A nanobody on the helices of a YlbF-family protein

The surface this binder covers is built from helices lying side by side. Greasy side chains run along it, and charged ones, both acidic and basic, stand among and around them. The target is YlbF, a cell fate regulator of the YheA/YmcA/DUF963 family, here from Clostridiaceae; the family is known for influencing sporulation, competence and biofilm development. The binder is a nanobody, a single antibody domain that reaches its target mainly through three loops, CDR1, CDR2 and CDR3. All structures and binding effects described here are computed predictions, not laboratory measurements.

Target sequence: MKYIDIANELGREMSNSKEYIRLCEAEKNFKRDKEASELISKFKEKQKKLNLASQSNENINIIGNRAELSKLFTEIEENDIISELNTALKEFLIIKEKIYNEIEAYIKIKDEILSFNNNCGCSKGCGGCKK
Starting binder: QVQLQESGGGLVQAGGSLRLSCTASGRTSNLGAFGWFRQAPGKEREFVATVNISFEITDYADSVKGRFTISRDNAKNTVYLQMNSLKPEDTAVYYCAAAFGLFVPRRGGYDYWGQGTQVTVSS

The two are predicted to dock like this:
């Protein structure tokens, strides 16, 4: 089928794009970078401990711990490896969204059909089914 | 395309609780973060809370830390804001936001916005 062949060609073009190659390289750099993974792990551990302490009514310096979490979030935001991965991913996902919108402009399924739930045995206002 | 719909707003007395919900529809698989923002009359929209999906990282504005909790239900494409110990200062229109990527900085980068839901806290 012609449109399947076109879709394969599109996939190949996207996979060879500079945006996709940038994303793949960013993913490799993130997986190799111990500092980035340690920042995320440190945040998650401290967040977990604070959540558990608040549930148990333990005497914890909650204001100080929340301030430290905020500081760790800023460190994550400013980490070059994490920031590059986020930028590369976002740029590629914007391209994917544009491509999907171009396709859907020609083949949009009407909202009343999409709102037709999986329980539709042609019982409610479905244009293709008699009630 | 992603559409966001907030619900759960209303009138509550000071000290009370509300839970806001935001349901995402459309092509949601590429979303990396959700956030809650609020805007009081005559004020700028301000950050309230964020959750980053891939890393499961949350953050909050200082004014709501310890009182508000953001959470997610992946199966329903829904994010929640549990608001406890509400104060009259929390009165605002609350907006849900979503972004592509792994996370968003507090100051911006959200790609989609809901219409908002009113929260009113009486003294």

Residues are numbered straight along each chain as shown, not by an antibody scheme. In the starting model, the binder's CDR3 lies along the target's L85, L89, L93 and I94, with F103 beside E77 and I82. Its CDR2 sits over the target's I40, F43 and F73. At the far edge, the binder's R27 in CDR1 forms salt bridges with the target's E97 and E104. Each round below starts from the working design, meaning the best one so far.

1. Problem: Position 106 of the binder, in CDR3, holds a long, positively charged arginine. What happens if an aromatic ring replaces it, R106F? Solution: The substitution ranks lower, so R106 stays. The arginine side chain hydrogen-bonds to the target's S70, while the backbone at 106 bonds to E77. F106 keeps the backbone bond and gains contact with the target's F73, but the links to S70 are gone. A likely reason is that a greasy ring cannot replace the arginine's polar bonds.

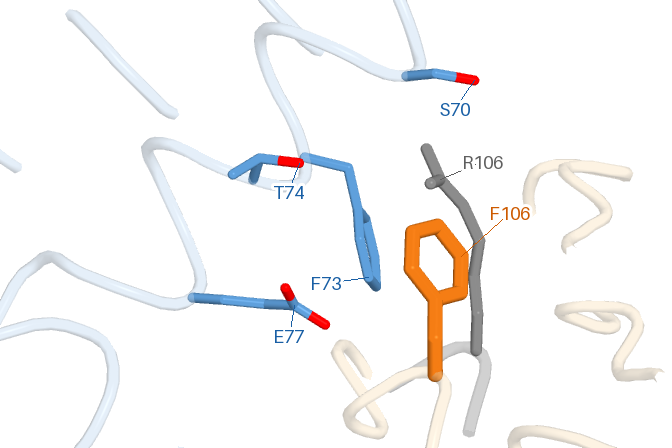
R106F, with the old side chain in gray, the new one in orange and the target's S70, F73, T74 and E77 in blue. Throughout, dashed lines are the polar contacts of just the one model drawn; only those that persist from model to model count as bonds in the text.

2. Problem: F100, also in CDR3, is purely greasy. What does one added hydroxyl do there, in F100Y? Solution: It is predicted to improve binding, and Y100 joins the working design. Before and after, the ring rests against the target's L93, I94 and E97, so the listed contacts at this position do not explain the gain. Tyrosine perhaps suits a spot that is part greasy, part charged, because it is both aromatic and polar. Elsewhere, the binder's K65 gains a hydrogen bond to the target's S70.

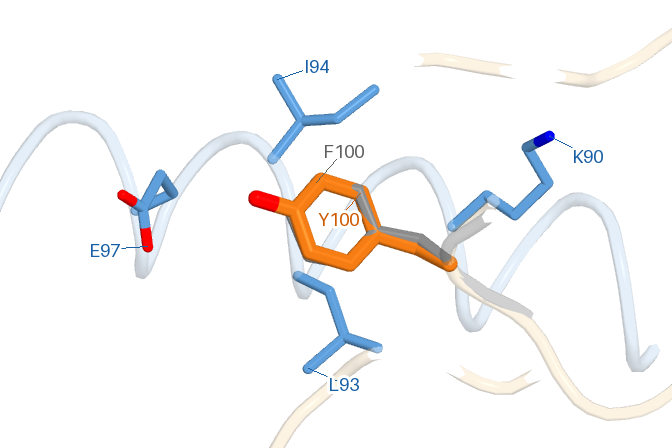
F100Y beside the target's K90, L93, I94 and E97.

3. Problem: Two phenylalanines are trimmed to leucine together, F55L in CDR2 and F103L in CDR3. Does the interface need their rings? Solution: Predicted binding is essentially unchanged, and the working design keeps both phenylalanines. L55 has only marginal contact with the target's I40 and K44, where F55 sat firmly against I40. L103 still covers the target's F73 and E77 and keeps its backbone bond to N86, but leaves I76. Leucine is still greasy, which may be why little is lost; the pair cannot show whether one change offsets the other.

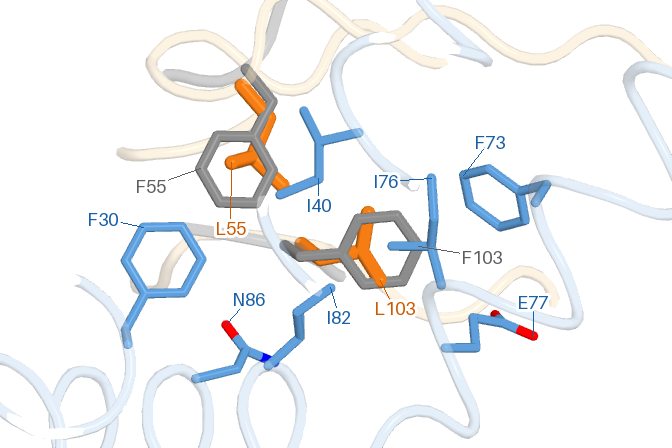
F55L and F103L, with target residues including I40, F73, E77 and N86.

4. Problem: Position 106 comes up again, this time with a small polar residue, R106T. Can threonine stand in for arginine? Solution: The result is a near tie, so R106 remains. The arginine had a salt bridge and a backbone bond to the target's E77, and side-chain bonds to S70 and T74. T106 keeps only E77, through a hydrogen bond and direct contact. That remaining polar link may be what phenylalanine lacked at this position. The neighboring L102 also shifts, losing the target's L85 and L89 and touching N86 instead.

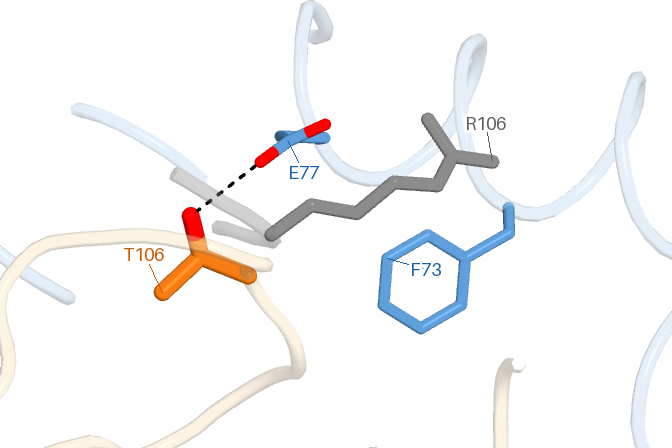
R106T near the target's F73 and E77, with the old binder laid onto the new pose.

5. Problem: In CDR2, I57 is greasy and compact. What does a larger side chain with a hydroxyl bring, in I57Y? Solution: This version ranks higher, and Y57 is carried forward. I57 touched the target's F43 and F73; Y57 covers both, reaches L69 and S70 as well, and hydrogen-bonds to S70. The binder's T58 loses its bonds to the target's Q47, yet the prediction still favors the change. The bigger aromatic surface against two target phenylalanines is a plausible cause.

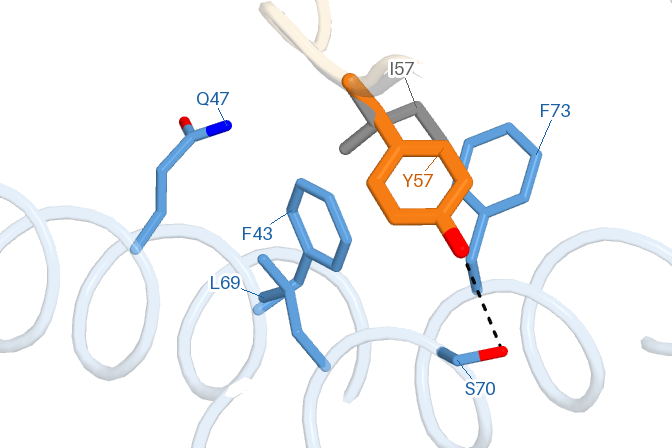
I57Y near the target's F43, Q47, L69, S70 and F73, with the old binder laid onto the new pose.

6. Problem: Two aspartates enter at once, S54D in CDR2 and F103D in CDR3. How does the surface receive two new negative charges? Solution: Predicted binding is reduced by a large margin, and neither substitution is kept. S54 had a backbone bond to the target's K44; D54 holds no lasting contact. F103 had lain against the target's F73, E77, I82 and N86, and D103 loses all of them. An acid in a greasy spot beside the acidic E77 is a likely liability, though the two changes were never tested apart.

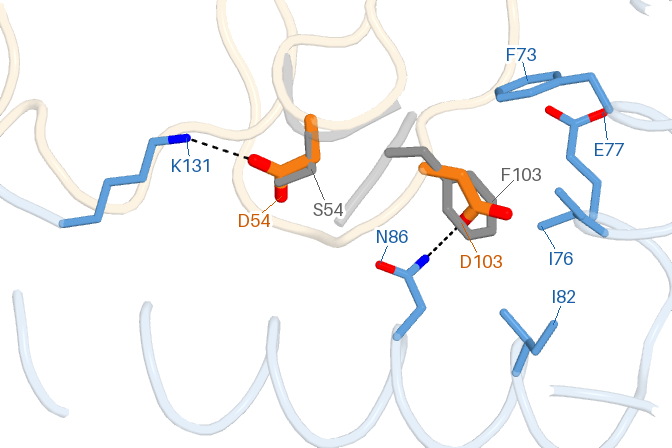
S54D and F103D, with target residues including F73, E77, I82 and N86.

7. Problem: CDR1 now changes in two places, N30D and F34Y. One adds a charge, the other a hydroxyl; what do they do together? Solution: The pair is predicted to boost binding, and both residues enter the working design. N30 rested against the target's L93; D30 does too, and adds a salt bridge with K96. Position 34 has no lasting target contact before or after. The new pairing of opposite charges is the likelier source of the gain, but F34Y was not tested alone, so its share stays open.

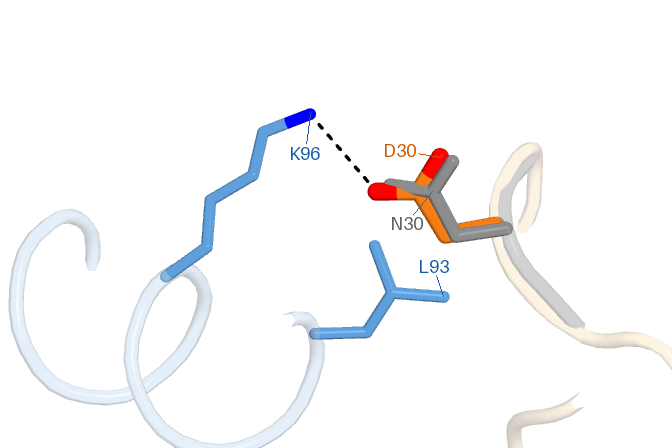
N30D beside the target's L93 and K96.

8. Problem: In CDR3, L102F offers a larger greasy side chain and P105K a long charged one. Does the extra reach count? Solution: Predicted binding holds level, so L102 and P105 stay. F102 keeps L102's contacts with the target's L85 and L89 and its backbone bond to N86, and also touches N86 directly. K105 gains contact with the target's E77 and a hydrogen bond to S83, where P105 had only glancing contact with E77 and N86. More contacts bring no predicted gain here, and the contacts do not say why.

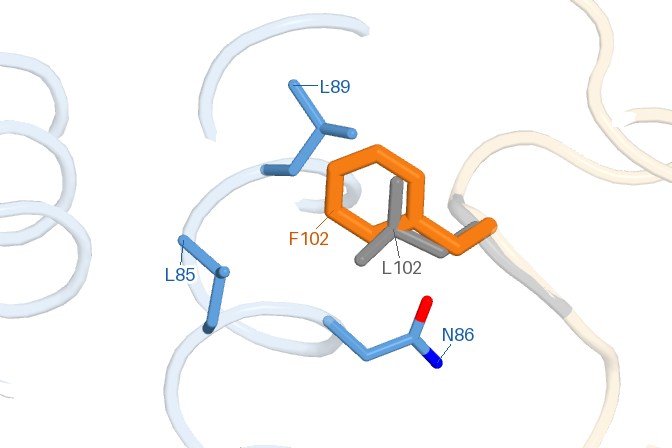
L102F beside the target's L85, N86 and L89.

9. Problem: What if the tyrosine at position 100 becomes a greasy residue with no ring, Y100I? Solution: The substitution is predicted to impair binding, and Y100 stays. The tyrosine touches the target's K90, L93, I94 and E97; the isoleucine reaches only K90 and L93. Its smaller, wholly greasy side chain probably covers too little of this mixed patch.

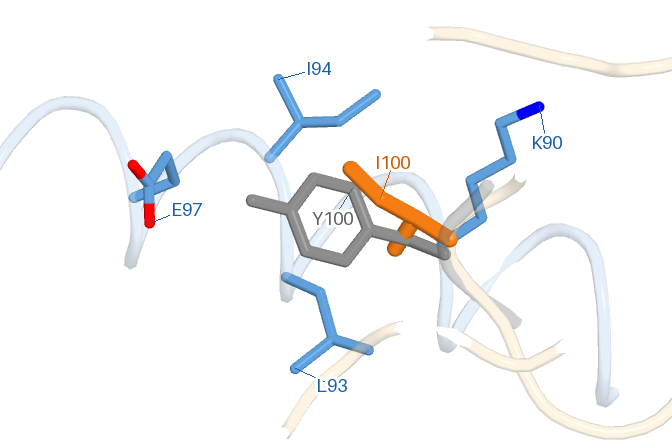
Y100I beside the target's K90, L93, I94 and E97.

10. Problem: D111, near the end of CDR3, forms a salt bridge with the target's K90. How much does that charge matter, if D111N removes it? Solution: Hardly at all, it seems: predicted binding is about the same, and D111 is retained. N111 loses the salt bridge and only grazes the target's I94. Perhaps this charge pair adds little beyond what the neighboring contacts already supply.

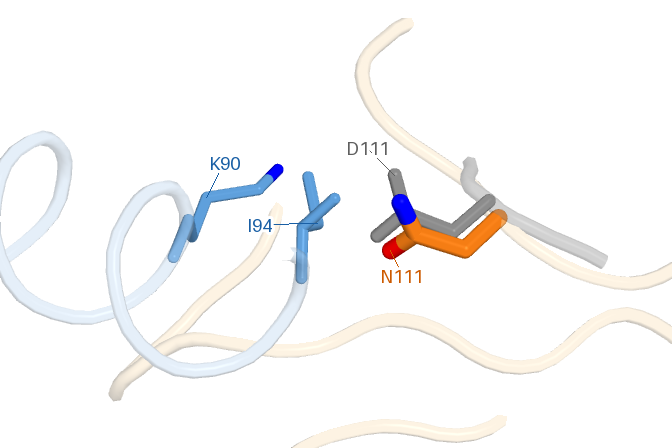
D111N near the target's K90 and I94.

11. Problem: Position 57 returns to its original residue, Y57I, now in a binder that has changed elsewhere. Does the tyrosine still matter? Solution: The reversal ranks lower, so Y57 stays. I57 keeps the target's F43 and F73 but loses L69. Nearby, F55 lets go of F43, F73 and its backbone bond to Q47, while T58 regains its own bonds to Q47. Both tests at this position favor tyrosine, in keeping with its larger aromatic surface.

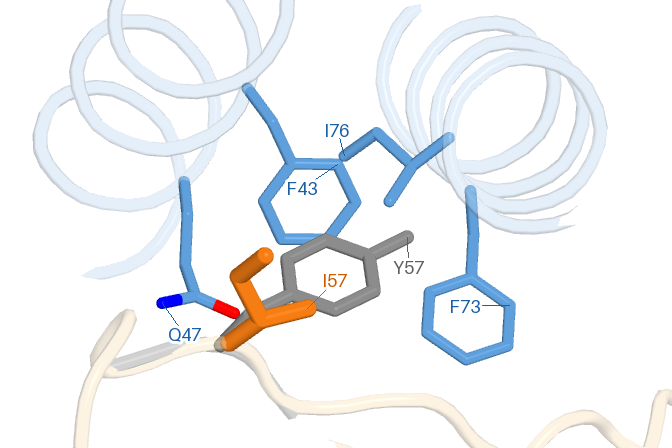
Y57I near the target's F43, Q47, F73 and I76, with the old binder laid onto the new pose.

12. Problem: G32L puts a greasy side chain on a bare CDR1 position, while F103L trims the CDR3 ring again. What is the net effect? Solution: Predicted binding is reduced, and the working design keeps G32 and F103. L32 finds only slight contact with the target's L89. L103 loses I76 and I82 but keeps F73, E77, N86 and the backbone bond. F103L was neutral when paired with F55L, which casts some suspicion on G32L, but the backgrounds differ and neither change stands alone.

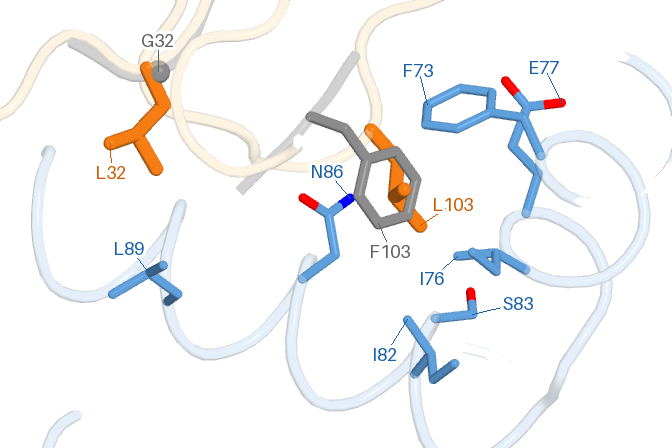
G32L and F103L, with target residues including F73, E77, N86 and L89.

13. Problem: Y100 sits close to the target's acidic E97. Would a positive charge serve better, as in Y100R? Solution: No; it is predicted to diminish binding, and Y100 stays. R100 does form a salt bridge with E97, but it loses the target's K90 and I94. Meanwhile the binder's R27 gives up its own salt bridge with E97 and its bond to N101. The new charge pair seems to replace an old one rather than add to it.

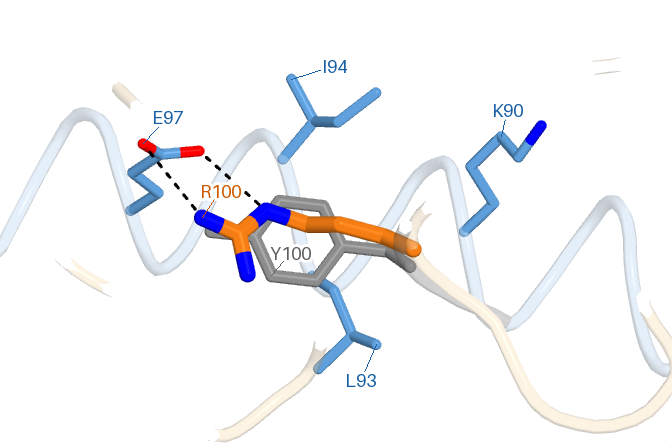
Y100R beside the target's K90, L93, I94 and E97.

14. Problem: A hydroxyl is added to the ring at position 103, F103Y. Does this greasy pocket accept it? Solution: Predicted binding is unchanged to any useful degree, and F103 remains. Y103 still touches the target's F73, E77 and N86 and keeps the backbone bond to N86, but it leaves I76 and I82. The retained aromatic ring may account for the tolerance.

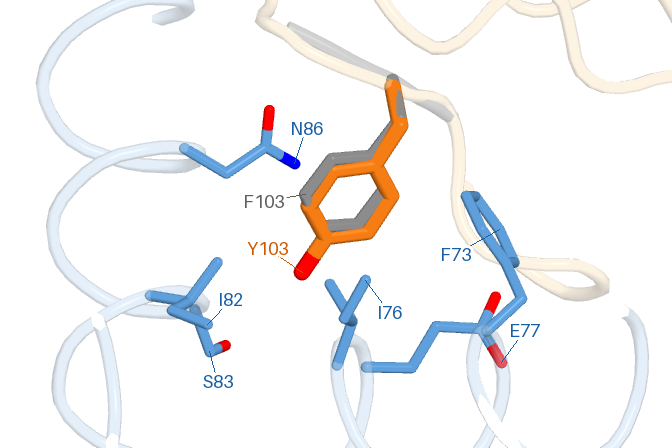
F103Y among target residues including F73, I76, E77, I82 and N86.

15. Problem: Y112, at the end of CDR3, lies at the margin of the interface. What does Y112H change? Solution: Very little: the two versions rank about level, and Y112 is kept. The tyrosine has only faint contact with the target's E97, and the histidine has none that lasts. With so little contact to lose, a small effect is unsurprising.

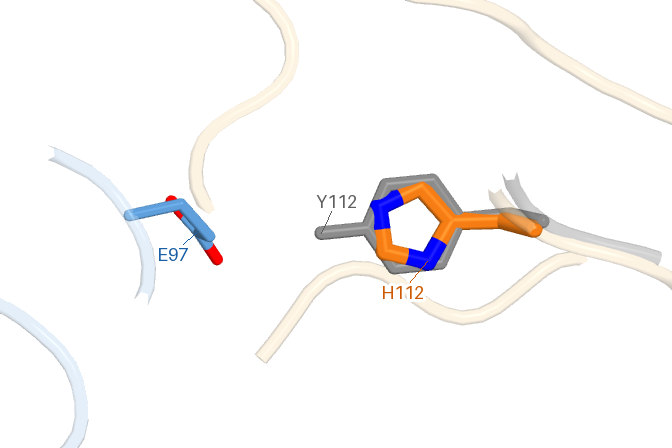
Y112H near the target's E97.

16. Problem: L102F returns, now alongside Y112R, which brings an arginine toward the target's E97. What does the combination do? Solution: It ranks lower, and neither change is adopted. F102 keeps its predecessor's contacts and adds N86. R112 forms a salt bridge with E97, but the binder's R27 loses its salt bridges with E97 and E104 and its bond to N101. As with Y100R, a second arginine appears to compete for the same acid. L102F was neutral beside P105K, so Y112R is the likelier problem, though not a proven one.

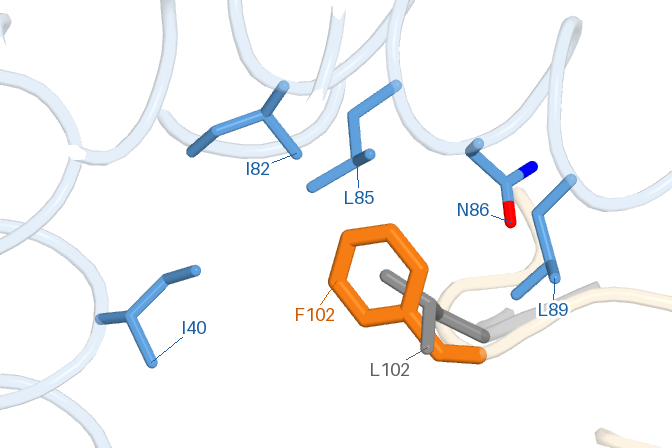
L102F beside target residues including L85, N86 and L89.

The best design overall is therefore the one standing since round 7. It carries N30D, F34Y, I57Y and F100Y, and its predicted binding is far better than the starting binder's.

Final binder: QVQLQESGGGLVQAGGSLRLSCTASGRTSDLGAYGWFRQAPGKEREFVATVNISFEYTDYADSVKGRFTISRDNAKNTVYLQMNSLKPEDTAVYYCAAAYGLFVPRRGGYDYWGQGTQVTVSS

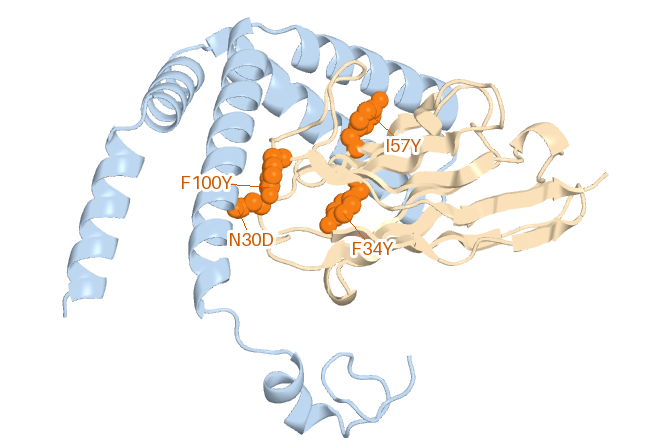
The whole final complex, with the target in pale blue, the binder in pale orange and the side chains that differ from the start as orange spheres.

What does this target want from a binder? The predictions favor tyrosine at two positions. At 100, it outranks phenylalanine, isoleucine and arginine beside the target's L93, I94 and E97. At 57, it beats isoleucine twice over the target's F43 and F73. Position 103 calls for a greasy or aromatic side chain: tyrosine is tolerated, leucine gave mixed results in pairs, and aspartate was part of the worst outcome. Position 102 does well with leucine, and phenylalanine brings no gain.

Charge pays where it meets an unused partner. An acid at position 30 can pair with the target's K96, though its benefit was seen only together with F34Y. R27 already serves the target's E97 and E104, so the predictions advise against another arginine aimed at E97. At 106, arginine or threonine suits the edge near E77, and phenylalanine does not. Positions 111 and 112 leave some freedom, since D111N and Y112H change little. Above all, the predictions favor judging a new contact by what the rest of the interface gives up for it.